The starting design was a helical minibinder of 93 residues, lying across the strands and neighbouring loops of a leucine-rich repeat-containing N-terminal plant-type domain-containing protein from commelinids. All structures here were computed, and every outcome was inferred from them rather than measured.

Target sequence: MTSSKPLSTSSLLRLLSLLLFLFSANVASSSAATDCDPDDRAALLRVKSQLGDPVRLSSWQPSTNCCAWEPAVFCNAEGRVTGLALYALGELKAPVPPALGELTALEILQIESVPGLSAPIPPSFSNLTRLRDLDINGTSISGPVPAFLSCANLSTLVIANSKLAGPIPASLAALPNLRYLDLSGNMLSGAIPPGLLHGSFRFLILSNNRLTGEIPPVDYSDVDTVDLSRNGLTGDPTPFLFGITRPAVKIDLSWNELEFDMTGVSFPHHLRFLDLSHNRITGSVAKSLMDVNLEHFDVSYNELCGEIPAGRFMAVHGPDCYAQNKCLCGAPLTPCVSGL

Starting binder sequence: MSYLSEKYAEKFSGNDDPRENFADMARELAREYWDYFVGDDEDLDDDQARSLFLAKFLPFALIDDDDLSDDERLELFKEFLEEEIDEILEENA

Here is the predicted structure of the unmutated complex.
Amino acid sequence: MTSSKPLSTSSLLRLLSLLLFLFSANVASSSAATDCDPDDRAALLRVKSQLGDPVRLSSWQPSTNCCAWEPAVFCNAEGRVTGLALYALGELKAPVPPALGELTALEILQIESVPGLSAPIPPSFSNLTRLRDLDINGTSISGPVPAFLSCANLSTLVIANSKLAGPIPASLAALPNLRYLDLSGNMLSGAIPPGLLHGSFRFLILSNNRLTGEIPPVDYSDVDTVDLSRNGLTGDPTPFLFGITRPAVKIDLSWNELEFDMTGVSFPHHLRFLDLSHNRITGSVAKSLMDVNLEHFDVSYNELCGEIPAGRFMAVHGPDCYAQNKCLCGAPLTPCVSGL
Amino acid sequence: MSYLSEKYAEKFSGNDDPRENFADMARELAREYWDYFVGDDEDLDDDQARSLFLAKFLPFALIDDDDLSDDERLELFKEFLEEEIDEILEENA
């Protein structure tokens, strides 16, 4: 229940500014007169029907220009649908519409927070040969990650916080333009395919799955973020993910079964986030961390022992960052006995 | 939410003014990612580049920490994104 208080002068001026701006945008939008391709319009109407005619798609009517439909249909100069974003659909329960595969000019498909959207990704997605960005988050989509062999232009692949299962397909390694991969928050299993991480990857997000085996060897110059946390990954990632010259800004390997000696490991110079907590890491906290300005650092729940390095970059990390190790000492923990 | 949408939701979720949150987020997304997602593609005209960028980032407005409806958040964020896109396109003209 909202208050019926009168608006202040400042609030009225801001509201008036917004209304004037919205009016200008509406006038500009009405001047965009490219007619919707009839086959794409028919495909979108089938998509609406296959979703059970949700109220949020009520503007999708046969007599109207689909290039102006809400929530978000985008067309090129020829009137072909090149972008589709589905969000704010309210409550629905439907499979992923196979008719999406009929939008053969589609370059971007985004589906955000549609928890009732279910079933596997349909085989018709193999028809989306111009797809560059597939971004699906917060659904009940199930089954395997598709092979995407027909989508040579795919650069962004996100299917996150859904119900995918089975292995990550090795065929994703054949996608020459893939630079952003997020399959986090699923039930994916098996190993990370060798060769998956080629080209100019900036983002690799596979957290919250059931992945196993060792992190495969990779030598990327462009990687910004690696988040493999909350899996069953094993072995020693140091030959591949760590090193002064690596460009990574965020490395999260927490909640795995990694086992390596951290003594003497060096870390990316620009690293801002490092979480190695909840593993089986041995040795001492690497002295090289004295030179790394981390906003987040956590090595708790490991098998580390020895004196914690000192210095201004280390002094900001509290005792919880080191908790539940074998025999760590020195600030912020109790002093090392032999160091008196 | 995808990794980026969660990152930016966390970064901007603590602010008291949703207009400032959306303005700051729109500016950072456009300056960081315009070239990466659309600007380097010489086959896209300005209208196509605008439409694809909006399709990608408009749902970032689906945060749940204010009095606005989803529709109001999306419309407000769209206008800030379009302002930032306009600046980039003017600079490139």

The binder's first helix set Tyr3 and Leu4 against a patch around target Tyr180, Phe203 and Ile205, and its second helix added aromatic side chains alongside. The third helix covered target Phe74, Tyr87 and Ile108, while the fourth reached target Arg56, Tyr87 and Ala88.

## Candidate 1: Leu52Tyr

Leu52, in the binder's third helix, rested against target Ile108. Changing it to tyrosine was predicted to be beneficial, and this candidate became the working design. Tyr52 kept that contact and also lay against target Thr82 and Glu107, hydrogen bonding to both. A ring tipped with a hydroxyl probably suited this boundary between nonpolar and polar surface.

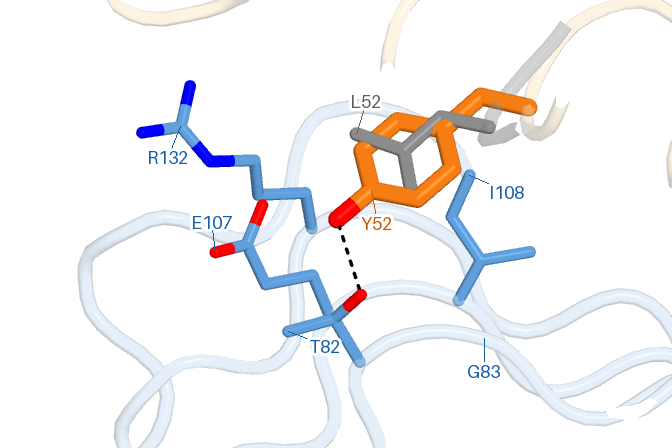
Leu52Tyr, with the old side chain gray, the new one orange, and target residues including Thr82, Glu107 and Ile108 blue. These views use one predicted model apiece and draw its polar contacts as dashes; the discussion ignores those that don't recur across predictions.

## Candidate 2: Glu90Ala

Glu90Ala removed a charge from the binder's fourth helix, at a position with no lasting target contact. The change was predicted to be neutral and was not kept. Alanine also stayed clear of the target.

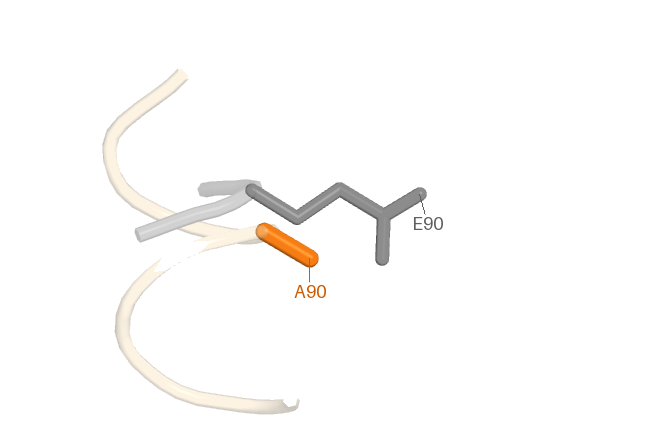
Glu90Ala, with no target residue near enough to draw.

## Candidate 3: Pro59Arg

Arginine replaced Pro59, which lay against target Tyr87 and Glu112 from the third helix. The predicted effect was deleterious. Arg59 formed salt bridges with target Glu112 and Asp135, but binder Ser51 lost target Phe74 and binder Tyr52 lost target Thr82. Accommodating the long side chain may have unsettled the helix, costing more than the charge pairs returned.

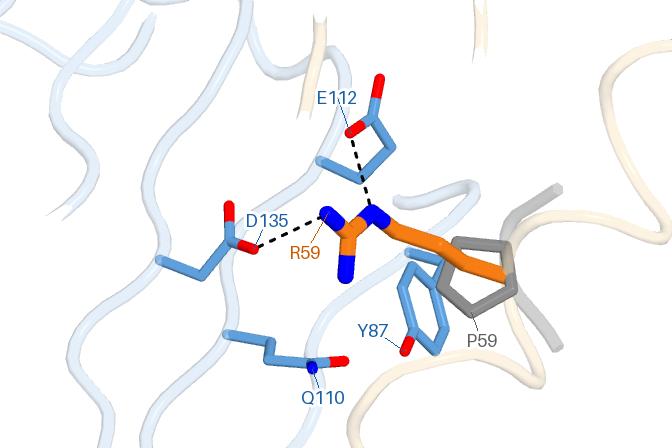
Pro59Arg beside target Tyr87, Gln110, Glu112 and Asp135.

## Candidate 4: Ser2Ala

Ser2Ala took the hydroxyl from a first-helix residue that touched target Asn137. It was predicted to be neutral, so serine stayed. Alanine preserved the contact, suggesting that the hydroxyl mattered little, although hydrogen bonds from binder Tyr3 and Tyr52 lapsed.

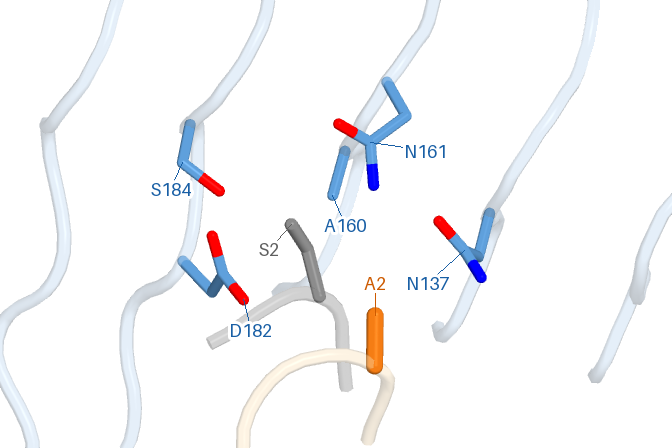
Ser2Ala near target Asn137, Asn161 and Asp182.

## Candidate 5: Tyr3Arg

Binder Tyr3 nestled among target Phe203, Ile205, Thr225 and Lys250, with a backbone hydrogen bond to target Asp182. Arginine here was predicted to be deleterious. It traded those contacts for a hydrogen bond to target Ser207 and a salt bridge with target Asp227, while binder Met1 and Leu4 came off target Tyr180. The new polar links apparently could not replace the ring's broad packing.

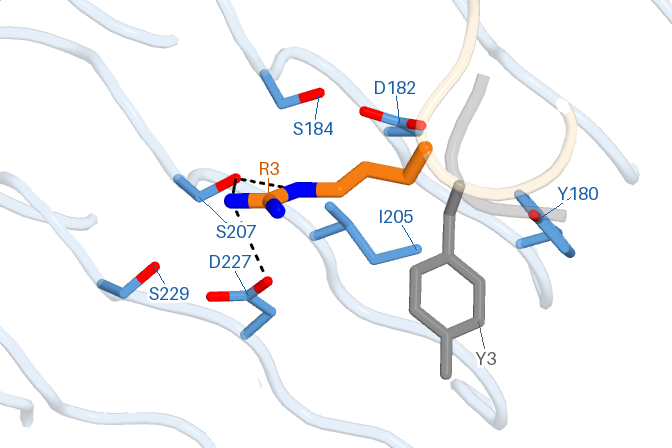
Tyr3Arg among target Asp182, Ile205, Ser207 and Asp227.

## Candidate 6: Ser51Thr and Ala55Thr

Binder Ser51 and Ala55, a turn apart in the third helix, both touched target Phe74, and both became threonine. The pair was predicted to be neutral and was set aside. Both kept their contact and Thr55 reached target Ile108, but binder Tyr52 lost its hydrogen bonds. Gains and losses may have cancelled, though neither change was tested alone.

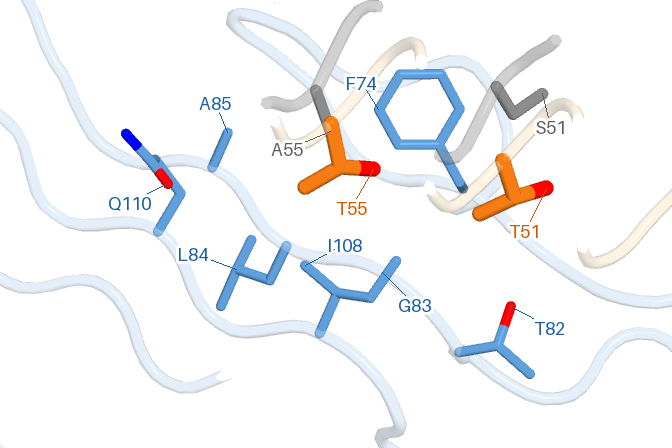
Ser51Thr and Ala55Thr facing target Phe74, Thr82 and Ile108.

## Candidate 7: Met1Glu

In the working design, the N-terminal Met1 leaned on target Asp135 and Tyr180 and made a backbone hydrogen bond to the former. With glutamate in its place, the prediction was deleterious. The packing disappeared, and backbone hydrogen bonding shifted to target Asn137 and Asn161. A carboxylate was probably a poor match for an aromatic ring beside another acid.

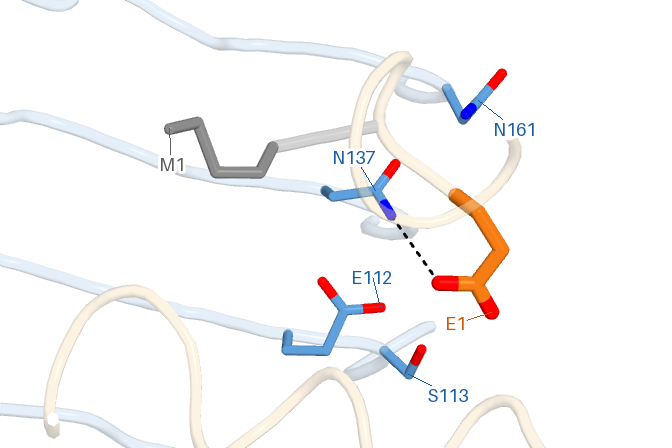
Met1Glu, with the old binder laid onto the new pose, near target Glu112, Asn137 and Asn161.

## Candidate 8: Asp41Glu

Asp41Glu lengthened a binder loop residue that formed a salt bridge with target Arg132. This change was predicted to be neutral, leaving the working design as it was. Glutamate made the same bridge, so either length seemed able to reach the flexible arginine.

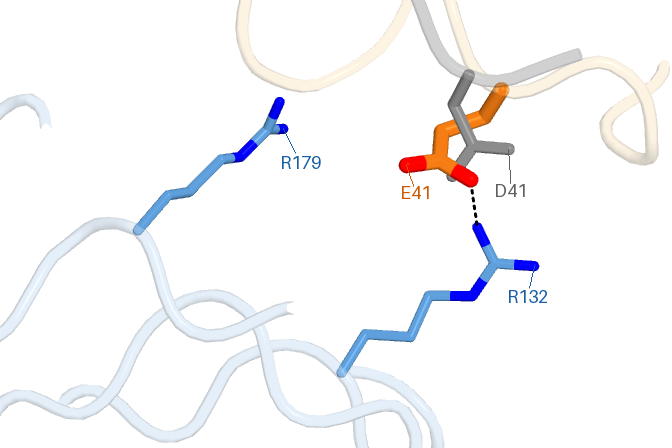
Asp41Glu near target Arg132 and Arg179.

## Candidate 9: Asp41Asn

Asp41Asn instead removed the charge paired with target Arg132, at nearly constant size. It too was predicted to be neutral and was not adopted. Asparagine only grazed the arginine, which suggested that this particular salt bridge contributed little.

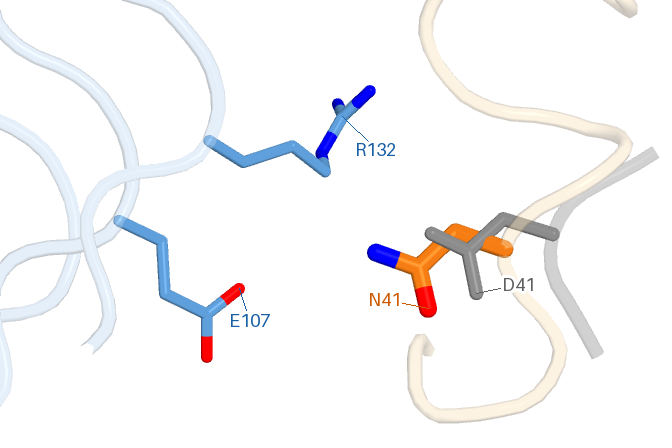
Asp41Asn near target Glu107 and Arg132.

## Candidate 10: Leu4Met

Leu4 of the first helix sat against the rings of target Tyr180 and Phe203. Exchanging it for methionine was predicted to be deleterious. Met4 merely brushed Tyr180, and binder Tyr3 lost target Asp182, Phe203 and Thr225 while gaining a hydrogen bond to target Lys250. Both side chains are nonpolar, so leucine's branched shape was likely what mattered.

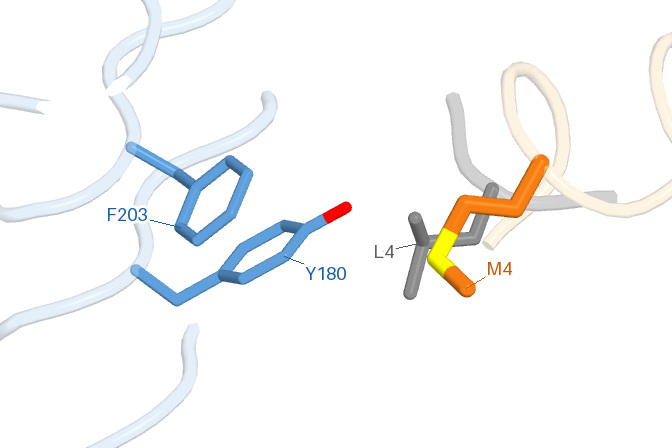
Leu4Met beside target Tyr180 and Phe203.

## Candidate 11: Tyr3Leu

Tyr3Leu put a smaller, aliphatic side chain where the binder's ring met target Phe203, Ile205, Thr225 and Lys250. It was predicted to be strongly deleterious. Leucine made only glancing contacts, binder Leu4 left target Tyr180, and binder Met1 lost its hydrogen bond to target Asp135. Together with Tyr3Arg, this suggested that the site needed tyrosine's size and shape, which neither charge nor hydrophobicity supplied.

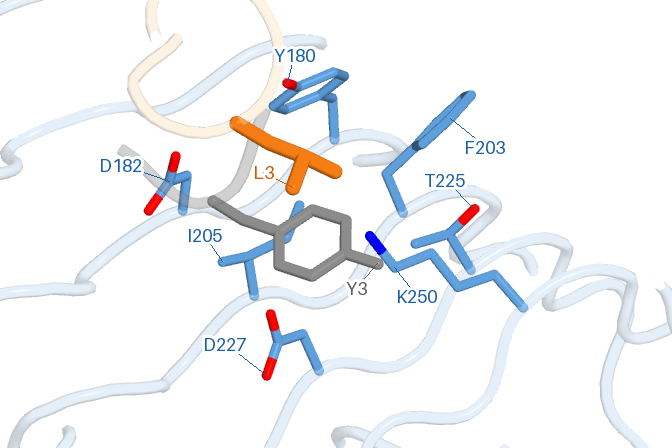
Tyr3Leu among target Phe203, Ile205, Thr225 and Lys250.

## Candidate 12: Asp70Glu

Asp70, in the binder's fourth helix, scarcely reached target Ala88. Extending it to glutamate was predicted to be neutral, and aspartate remained. The contact was just as faint, perhaps because a longer acid offered little to a methyl group.

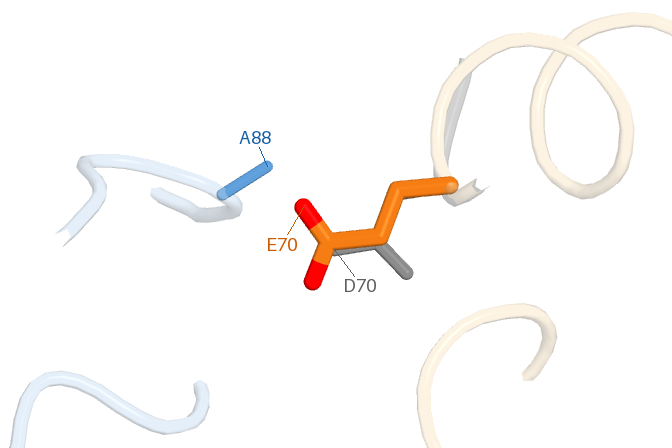
Asp70Glu beside target Ala88.

## Candidate 13: Asp43Asn and Leu74Met

Asp43Asn altered a binder loop residue salt-bridged to target Arg132, and Leu74Met a fourth-helix residue resting on target Tyr87. Together they were predicted to be deleterious. Asn43 lost the bridge, Met74 still met Tyr87, and binder Tyr52 lost its hydrogen bond to target Thr82. The missing charge, the altered shape or both could have been responsible.

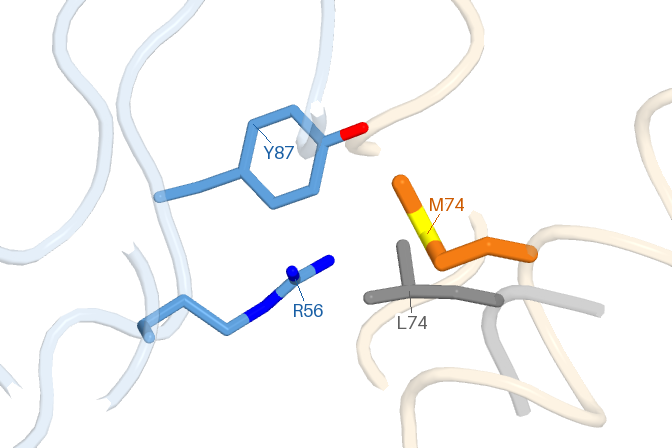
Leu74Met near target Arg56 and Tyr87.

## Candidate 14: Tyr52Glu

Glutamate replaced binder Tyr52, which touched target Ile108 and hydrogen bonded to target Thr82 and Glu107. The change was predicted to be deleterious. Glu52 retained Ile108 and bridged to target Arg132, but gave up the hydrogen bonds and brought its charge close to Glu107. Repulsion and the missing ring plausibly outweighed the bridge.

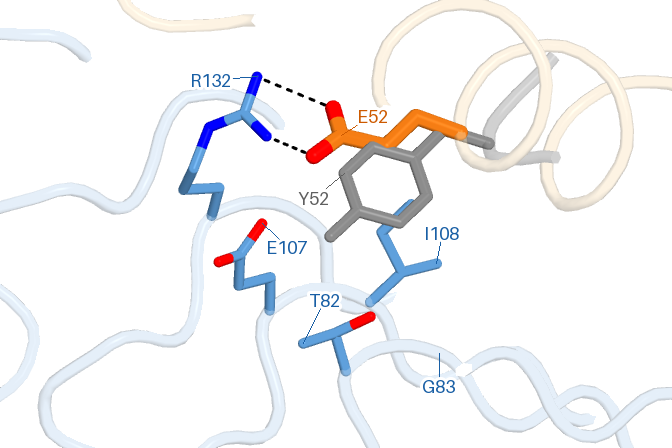
Tyr52Glu among target Thr82, Glu107, Ile108 and Arg132.

## Candidate 15: Ala55Ile

Ala55Ile enlarged the third-helix side chain whose methyl group met target Phe74. It was predicted to be beneficial and joined Tyr52 in the working design. Isoleucine kept Phe74 and extended to target Gly83 and Ile108, probably filling spare nonpolar space. Unlike the earlier threonine pair, it left the hydrogen bonds of binder Tyr52 intact.

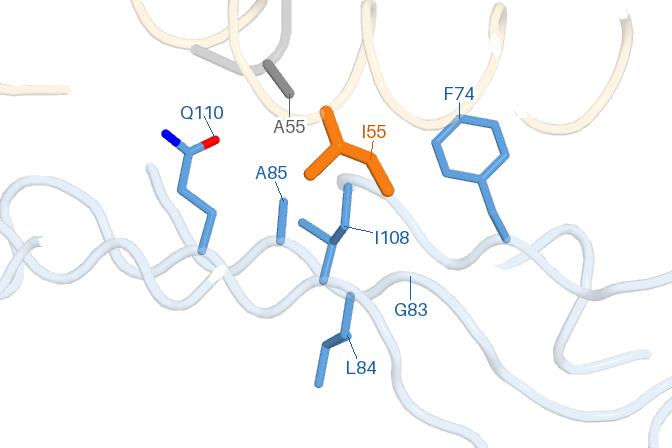
Ala55Ile facing target Phe74, Gly83 and Ile108.

## Candidate 16: Asp24Tyr and Asp70Leu

Asp24Tyr changed a second-helix residue with no persistent target contact, and Asp70Leu the binder residue that skimmed target Ala88. The combination was predicted to be beneficial, and both were kept. Leu70 settled against Ala88, while Tyr24 remained off the interface. Binder Lys56 gained a salt bridge with target Asp135 and binder Leu62 reached target Glu112, although binder Ser2 lost a hydrogen bond to target Asp182 and binder Tyr3 left target Phe203. Nonpolar packing by Leu70 was a plausible reason, consistent with the neutral Asp70Glu, but neither change was isolated.

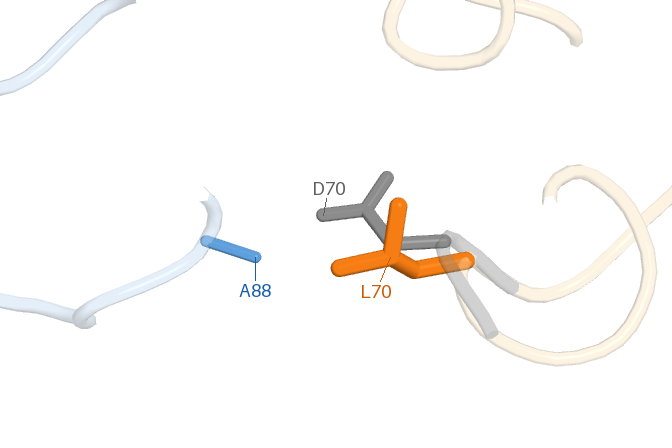
Asp70Leu beside target Ala88.

## The resulting design

Candidate 16 was the best overall, carrying Asp24Tyr, Leu52Tyr, Ala55Ile and Asp70Leu. Relative to the start, these changes together were predicted to be strongly beneficial, and the interface was modelled with confidence.

Final binder sequence: MSYLSEKYAEKFSGNDDPRENFAYMARELAREYWDYFVGDDEDLDDDQARSYFLIKFLPFALIDDDDLSLDERLELFKEFLEEEIDEILEENA

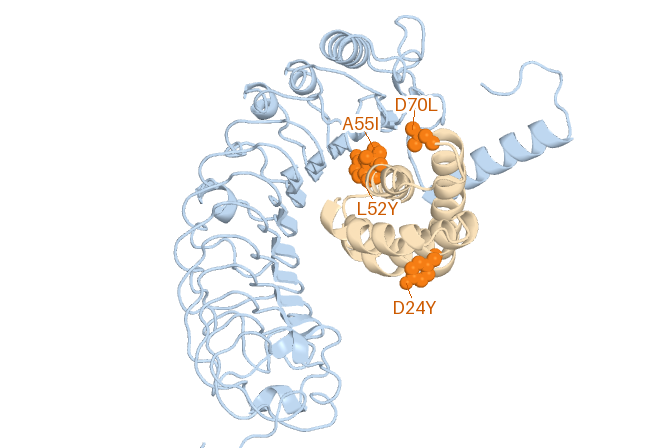
The whole final complex, with the target pale blue, the binder pale orange and side chains that differ from the start as orange spheres.

The predictions favored well-fitted packing at both ends of the site. Around target Tyr180 and Ile205, they preferred the binder's aromatic Tyr3, branched Leu4 and uncharged Met1. Around target Ile108, they favored a tyrosine at binder position 52, able to hydrogen bond to target Thr82 and Glu107, and a larger nonpolar side chain, isoleucine, at 55. Near target Tyr87 and Ala88, they supported the binder's compact Pro59 and, less certainly because the evidence came from paired changes, leucines at 70 and 74.

Binder positions 2, 41 and 90 tolerated the changes tried. The predictions argued against shrinking Tyr3, swapping Leu4 for a flexible methionine, and placing glutamate at 1 or 52 or arginine at 3 or 59, even where a new salt bridge formed.